# Side-chain replacements in a minibinder for a bacterial acetyltransferase

Target, ribosomal-protein-alanine N-acetyltransferase from Flavobacteriales: MTEIRLEKYQSTDFEEYFSLVSDDEIMKYITGKGLNKDEAGKKFLSILRQSSVDAQLGYFKVFETSTNILLGDCKIVYNTHLERSLEIGYLLKKEFWQKGIGTLICAELIKGAREKFSDFKIIAIIDPENIPSRKLLEKFGFESYWKGIENDIPTEKLKMK

Starting binder, 63 residues: MDIFFLSELSADEFKAFIKELRRIFRGFGFTEEEERELFEELFRLILLIDEAFDGKFYRRYRF

Predicted complex (target, then binder):
Amino acid sequence: MTEIRLEKYQSTDFEEYFSLVSDDEIMKYITGKGLNKDEAGKKFLSILRQSSVDAQLGYFKVFETSTNILLGDCKIVYNTHLERSLEIGYLLKKEFWQKGIGTLICAELIKGAREKFSDFKIIAIIDPENIPSRKLLEKFGFESYWKGIENDIPTEKLKMK
Amino acid sequence: MDIFFLSELSADEFKAFIKELRRIFRGFGFTEEEERELFEELFRLILLIDEAFDGKFYRRYRF
Repeated sequence: MTEIRLEKYQSTDFEEYFSLVSDDEIMKYITGKGLNKDEAGKKFLSILRQSSVDAQLGYFKVFETSTNILLGDCKIVYNTHLERSLEIGYLLKKEFWQKGIGTLICAELIKGAREKFSDFKIIAIIDPENIPSRKLLEKFGFESYWKGIENDIPTEKLKMK
Repeated sequence: MDIFFLSELSADEFKAFIKELRRIFRGFGFTEEEERELFEELFRLILLIDEAFDGKFYRRYRF
């Protein structure tokens, strides 16, 4: 039985972060390719700042509880484009794809949002070609509300009612 | 305060700044709702600062 544990990133966690975001396949639908060290360093500093704003919000490492193996990471943060909304996302290492772990992560993020931010909408943003992510989000009741080009990148936005 | 002052803080210094700002707001009697609104706007400011360096990648990182 797979159980996951979320732990907020700390300033000492750069190498764990880099191990995820430097991988081309993991990042295919996000940046198109893995980040180099300079890019990841800038992003990591931004991640730590975003994680400082609220105890329940930020970026979190995802561990498998019994083994303490790093599975990936996830986020739940304010979305500044749609009022009173939170934005979620996740990454998984390739060896953990197609094992229902994304479903566990999504469930945990929604649960956390409902505990403190019950009056907020929950949003996810995907590459429209990321069919697995769309299907996962639709299972939780997300519906597409926008599709287009944002910052020169094909983008689809979904919200949970 | 210069908006770029925030970009010079380490992650731990920024965390301490946020904690102190929250304490000050609570001391002035801000409600939890008012505080959330202010921190939501502060988050937007953080995003603008970060975009000065490479904000496009951090937005797309979400999926």

The target site spans a helix carrying Arg49 and Val53, a stretch from Tyr78 to Arg84, and strands bearing Tyr90 and Ile125. All structures and binding effects here, however plausible, are computed rather than measured.

Each design modifies the parent, the best binder so far, and its replacements carry forward only if predicted binding improves. The first parent has no reliably modelled pose.

## Design 1: Trp43, Tyr44, Leu57

Once the binder has tryptophan in place of Phe43, tyrosine in place of Arg44 and leucine in place of Phe57, predicted affinity is lower. These changes to helix 3 and the C-terminal loop yield no dependable pose to explain why.

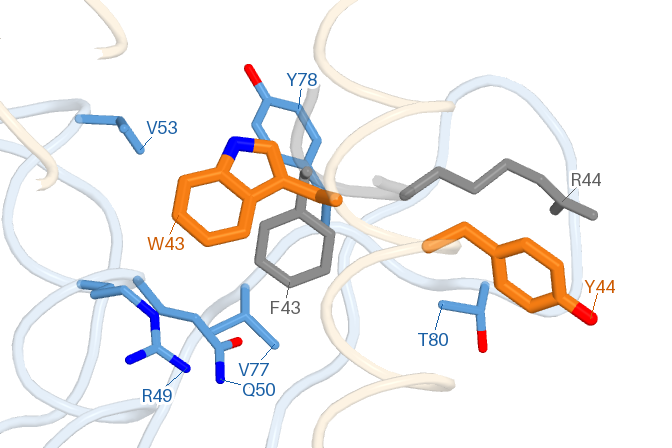
Trp43 and Tyr44 near target Val53 and Tyr78, with old side chains gray, new ones orange and target residues blue. In every panel, a dashed line is a polar contact in that particular model; the description keeps to bonds found in a majority of the models.

## Design 2: Arg57, Glu58, His62

The variant with arginine in place of Phe57, glutamate in place of Tyr58 and histidine in place of Arg62 is expected to bind about equally well. With this more polar loop, placement remains uncertain.

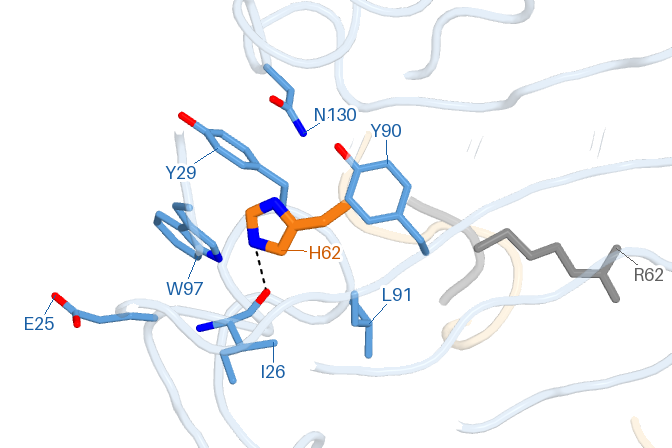
His62 near target Tyr29 and Tyr90, with the parent overlaid on the new pose.

## Design 3: Leu15, Gln61, Trp63

Leucine in place of Lys15, glutamine in place of Tyr61 and tryptophan in place of Phe63 are together predicted to be affinity-neutral. Altering helix 2 alongside the loop leaves the pose unresolved.

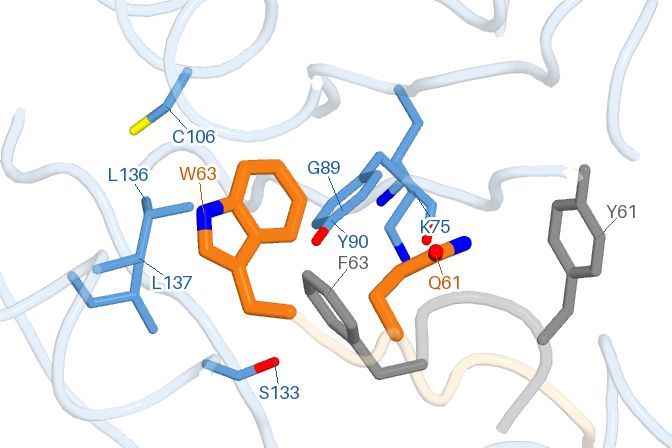
Gln61 and Trp63 near target Tyr90 and Leu136, with the parent overlaid on the new pose.

## Design 4: Met43, Arg48

With methionine in place of Phe43 and arginine in place of Leu48, predicted affinity rises, giving a new parent. A credible pose emerges: on helix 3, Met43 rests against target Gln50, Val53 and Tyr78, while Arg48 grazes target Thr80 and His81. Flexible methionine may fit better than a rigid ring, and arginine may suit the polar edge, but their effects cannot be separated.

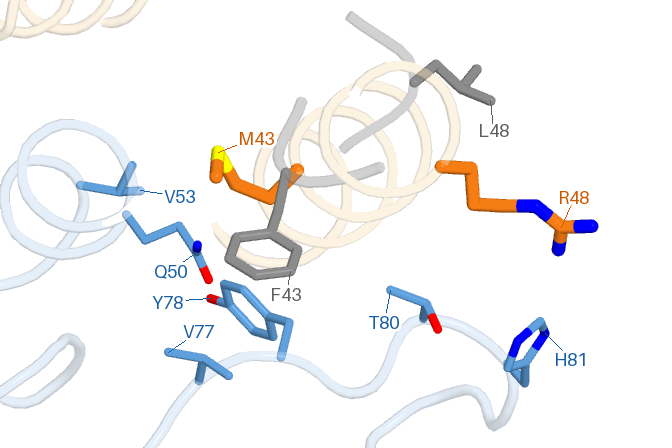
Met43 and Arg48 beside target Val53, Tyr78 and His81.

## Design 5: Trp7, Gln58, Leu62

Tryptophan in place of Ser7, glutamine in place of Tyr58 and leucine in place of Arg62 are expected to leave binding similar. Position 7, in helix 1, still hydrogen-bonds to target Arg49 through its backbone. Packing against target Thr31 and Ile30 gives way to glancing loop contacts.

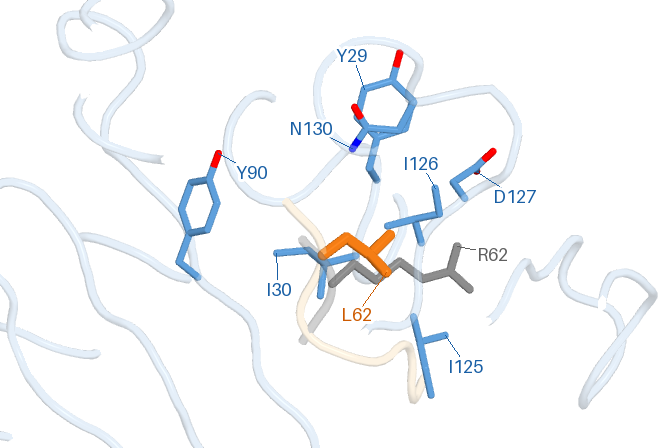
Leu62 near target Ile30, Tyr90 and Ile125.

## Design 6: Arg37, Ser50, Glu56

Arginine in place of Glu37, serine in place of Asp50 and glutamate in place of Lys56 are computed to be affinity-neutral. Position 37 now faces target Arg84 with a like charge, and position 50 loses its hydrogen bond to target Ser46. A new salt bridge from binder Glu40 to target Arg84 may compensate.

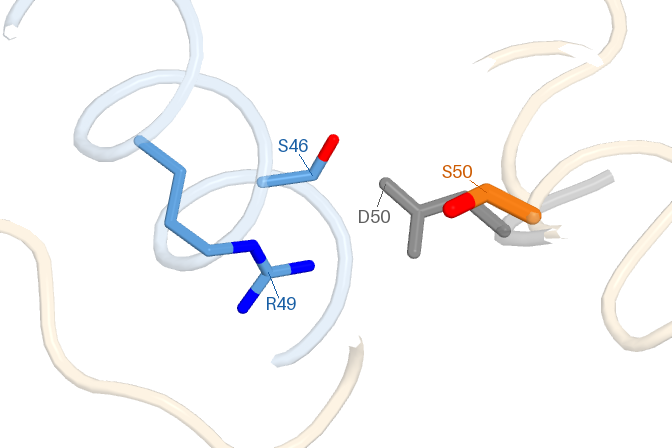
Ser50 near target Ser46 and Arg49.

## Design 7: Gln47, Phe60

Once glutamine is in place of Leu47 and phenylalanine in place of Arg60, predicted affinity is essentially unchanged. Gln47 adds a hydrogen bond to the target's Tyr78 backbone, and Phe60 meets target Met27 and Ile30. The contacts do not explain why no benefit follows.

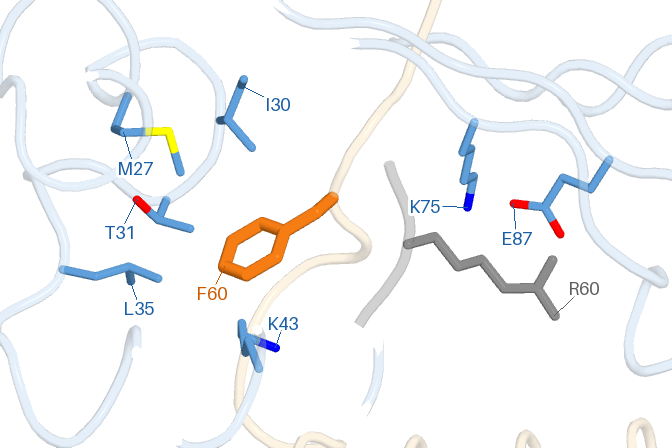
Phe60 beside target Met27, Ile30 and Thr31.

## Design 8: Pro11, Asp40, Glu50

The variant with proline in place of Ala11, aspartate in place of Glu40 and glutamate in place of Asp50 is expected to bind better and becomes the parent. Pro11, in helix 2, touches target Leu45 as well as Leu48, and Asp40 preserves its predecessor's contacts. Glu50 keeps the bond to target Ser46 and, probably through its longer reach, adds a salt bridge to target Arg49.

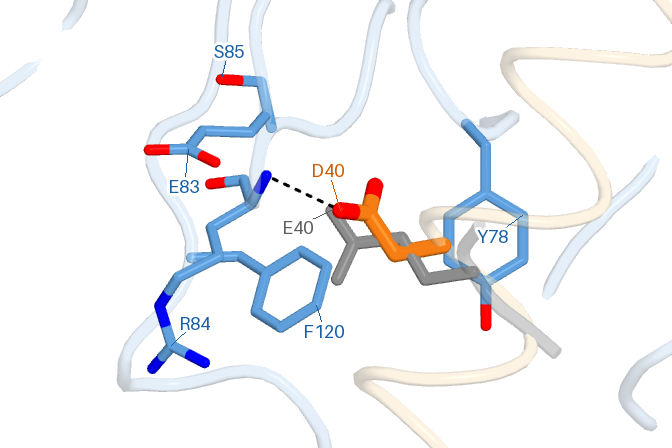
Asp40 beside target Tyr78, Arg84 and Phe120.

## Design 9: Arg33, Tyr57, Trp61

Arginine in place of Glu33, tyrosine in place of Phe57 and tryptophan in place of Tyr61 are modelled as affinity-neutral. Position 33 sheds a like charge near target Asp119, perhaps offsetting position 57's lost packing with target Glu39 and position 61's lost hydrogen bond to target Asp73.

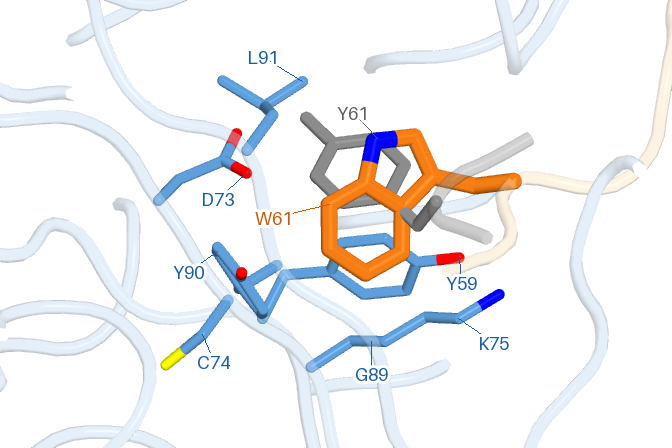
Trp61 near target Asp73, Gly89 and Tyr90.

## Design 10: Gln11, Asp15, Asp50

With glutamine in place of Pro11, aspartate in place of Lys15 and aspartate in place of Glu50, predicted affinity is far lower. These positions contact target Leu45, Ser52 and Arg49 in the parent, but now no reliable pose forms. Asp50 allows a pose in design 4, so the helix 2 replacements probably contribute.

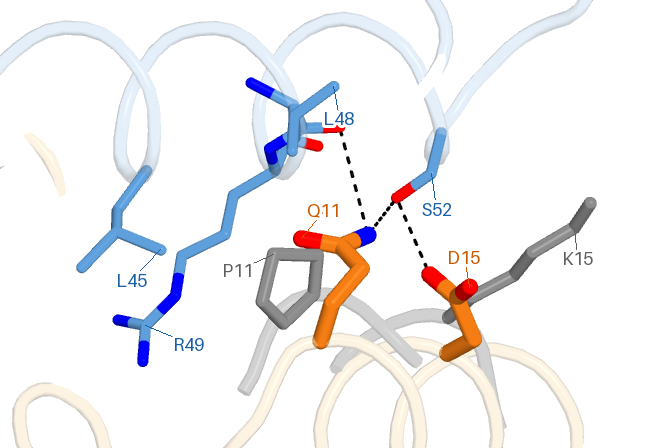
Gln11 and Asp15 near target Leu45, Leu48 and Ser52.

## Design 11: Glu36, Ile40

Glutamate in place of Arg36 and isoleucine in place of Asp40 are expected to weaken binding. Position 36 loses its salt bridge to target Asp119 and its packing against target Phe117 and Phe120. Isoleucine's nonpolar side chain cannot maintain the hydrogen bond to the target's Arg84 backbone.

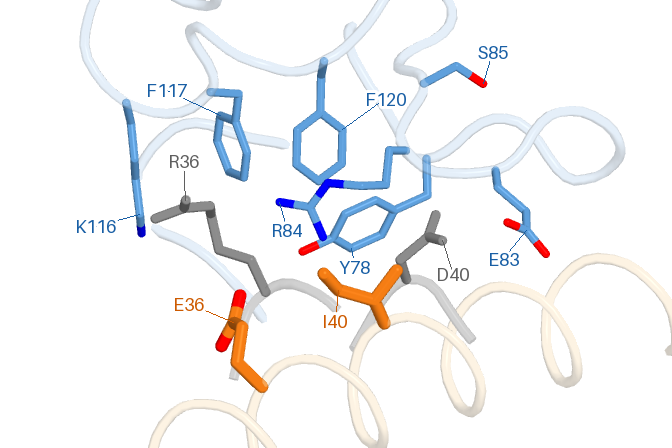
Glu36 and Ile40 near target Tyr78, Arg84 and Phe120.

## Design 12: Val39, Phe58, Ser60

Valine in place of Phe39, phenylalanine in place of Tyr58 and serine in place of Arg60 are predicted to be affinity-enhancing, and all carry forward. Position 39 switches from target Val53 to Tyr78. Previously unengaged, position 58 now lies against target Lys43 and Ser46, while position 60 trades packing with target Ile30 for a hydrogen bond to target Glu87. Smaller side chains may let the binder settle more closely.

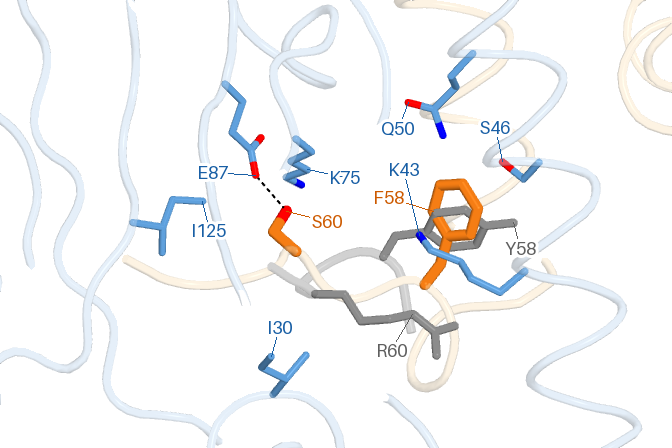
Phe58 and Ser60 beside target Lys43, Ser46 and Glu87.

## Design 13: His14, Met36, Ile57

Once histidine is in place of Phe14, methionine in place of Arg36 and isoleucine in place of Phe57, predicted affinity holds steady. Met36 exchanges a salt bridge for packing against target Phe117 and Phe120, and Ile57 reaches target Leu35. The smaller, more polar His14 loses target Val53, possibly cancelling any gain.

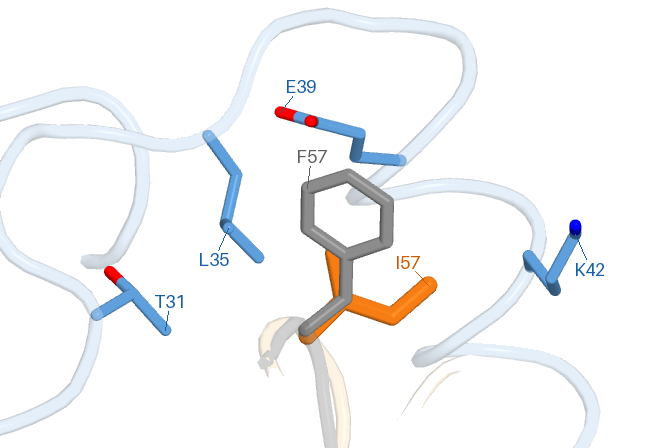
Ile57 beside target Leu35, Glu39 and Lys42.

## Design 14: Phe18, Ile57

The variant with phenylalanine in place of Ile18 and isoleucine in place of Phe57 is expected to bind much like the parent. The positions retain target Val53 and Glu39, respectively, suggesting that each tolerates different hydrophobic shapes.

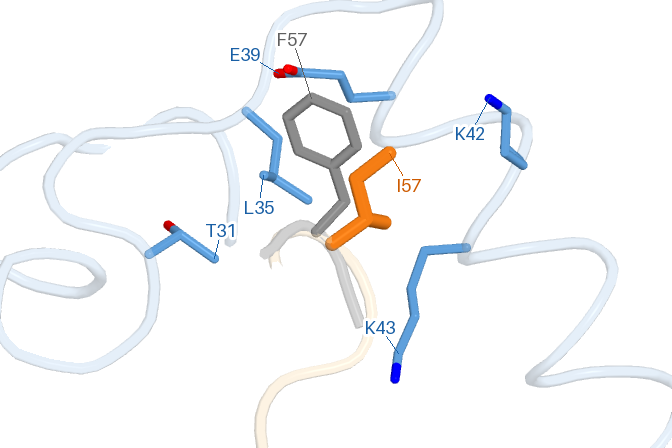
Ile57 beside target Glu39 and Lys43.

## Design 15: Lys22, Gln40

Lysine in place of Arg22 and glutamine in place of Asp40 are computed to be affinity-reducing. Though still positive, Lys22 in helix 2 loses the salt bridge to target Asp54. Gln40 still bonds to the target backbone but leaves target Phe120. Side-chain geometry may matter at both positions.

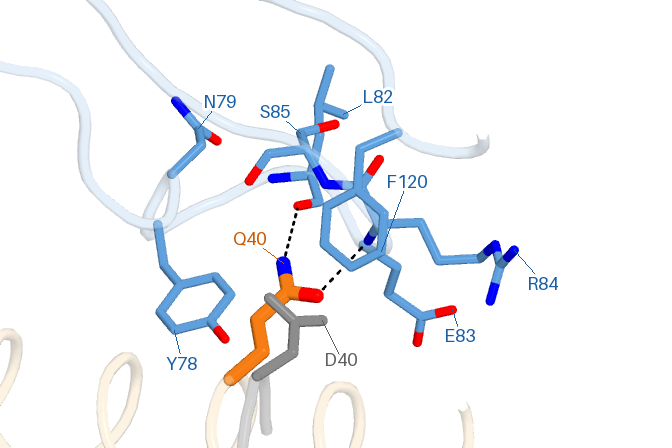
Gln40 near target Leu82, Arg84 and Phe120.

## Design 16: Arg56, Ile59, Ala60

With arginine in place of Lys56, isoleucine in place of Arg59 and alanine in place of Ser60, predicted affinity falls. Position 56 stays peripheral. The two nonpolar side chains forfeit hydrogen bonds to the target's Asn151 backbone and Glu87, a plausible cause.

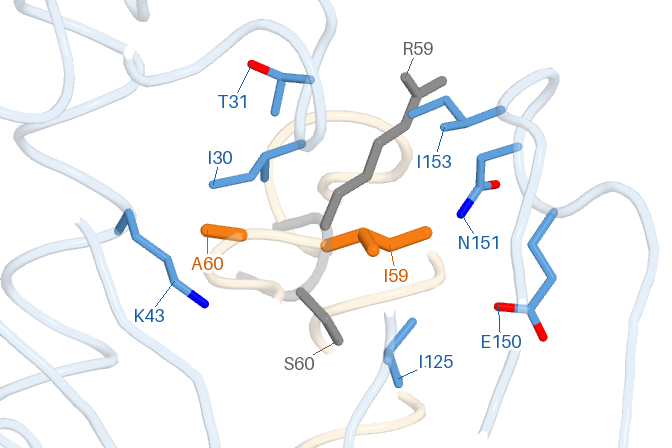
Ile59 and Ala60 near target Ile30 and Asn151.

## Design 17: Met36, Asp37, Ile57

Methionine in place of Arg36, aspartate in place of Glu37 and isoleucine in place of Phe57 are expected to strengthen binding, and are kept. Met36 again gives up target Asp119 for Phe117 and Phe120, natural partners for its nonpolar side chain. Asp37 retains the salt bridge to target Arg84, and Ile57 stays against target Glu39. Design 13 also has Met36 and Ile57, so the difference may lie in Asp37 or the retained Phe14.

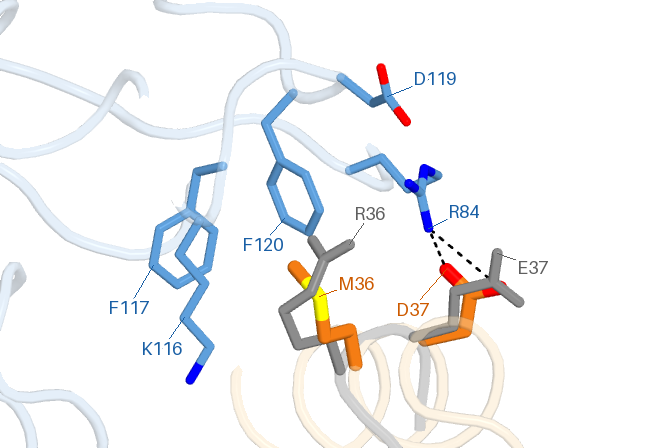
Met36 and Asp37 beside target Arg84, Phe117 and Phe120.

## Design 18: Trp39, Gln50, Met61

Tryptophan in place of Val39, glutamine in place of Glu50 and methionine in place of Tyr61 are predicted to be strongly affinity-reducing. The pose shifts, and bulky Trp39 only brushes target Tyr78. Neutral Gln50 loses the salt bridge to target Arg49, while Met61, lacking a hydroxyl, loses the bond to target Asp73.

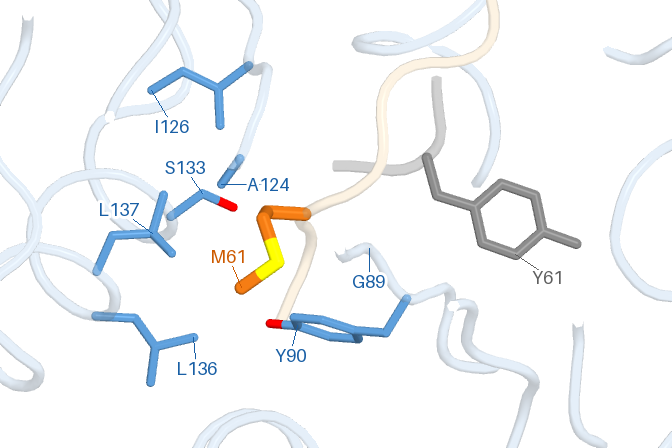
Met61 near target Tyr90 and Leu137, with the parent overlaid on the new pose.

## What the target wants from a binder

Design 17 is the best overall, with a confidently modelled interface and far better predicted binding than the start: MDIFFLSELSPDEFKAFIKELRRIFRGFGFTEEEEMDLVDELMRLILRIEEAFDGKIFRSYRF

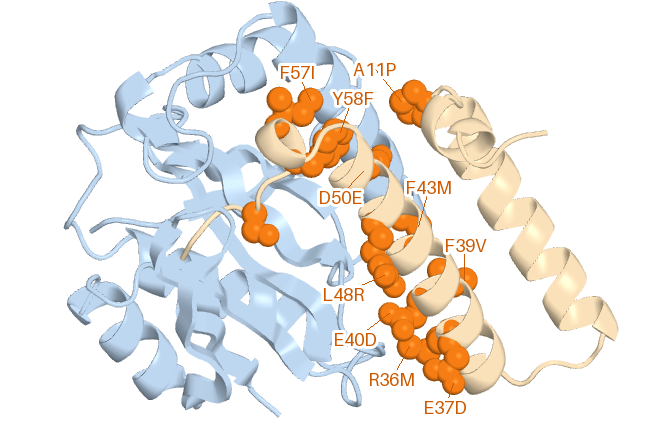
The final complex, with the target pale blue, the binder pale orange and replaced side chains as orange spheres.

Along the target's helix, the predictions favor nonpolar packing from binder Pro11, Phe14, Ile18 and Met43, flanked by salt bridges from Arg22 to target Asp54 and Glu50 to target Arg49. On binder helix 3, they favor methionine at 36 against the target's phenylalanines, an acid at 37 facing target Arg84, and compact Val39 and Asp40 beside target Tyr78.

In the binder's terminal loop, they favor hydrophobic residues at 57 and 58, arginine at 59, and hydroxyls at 60 and 61 for target Glu87 and Asp73. Binder Arg62 and Phe63 add packing and backbone hydrogen bonds along the target's strands.

The predictions disfavor glutamine at 11 with aspartate at 15, isoleucine or glutamine at 40, and nonpolar residues at both 59 and 60. They also weigh against combining bulk at 39 with loss of the charge at 50 and the tyrosine at 61. Because every design changes several residues, each single-position preference remains an inference.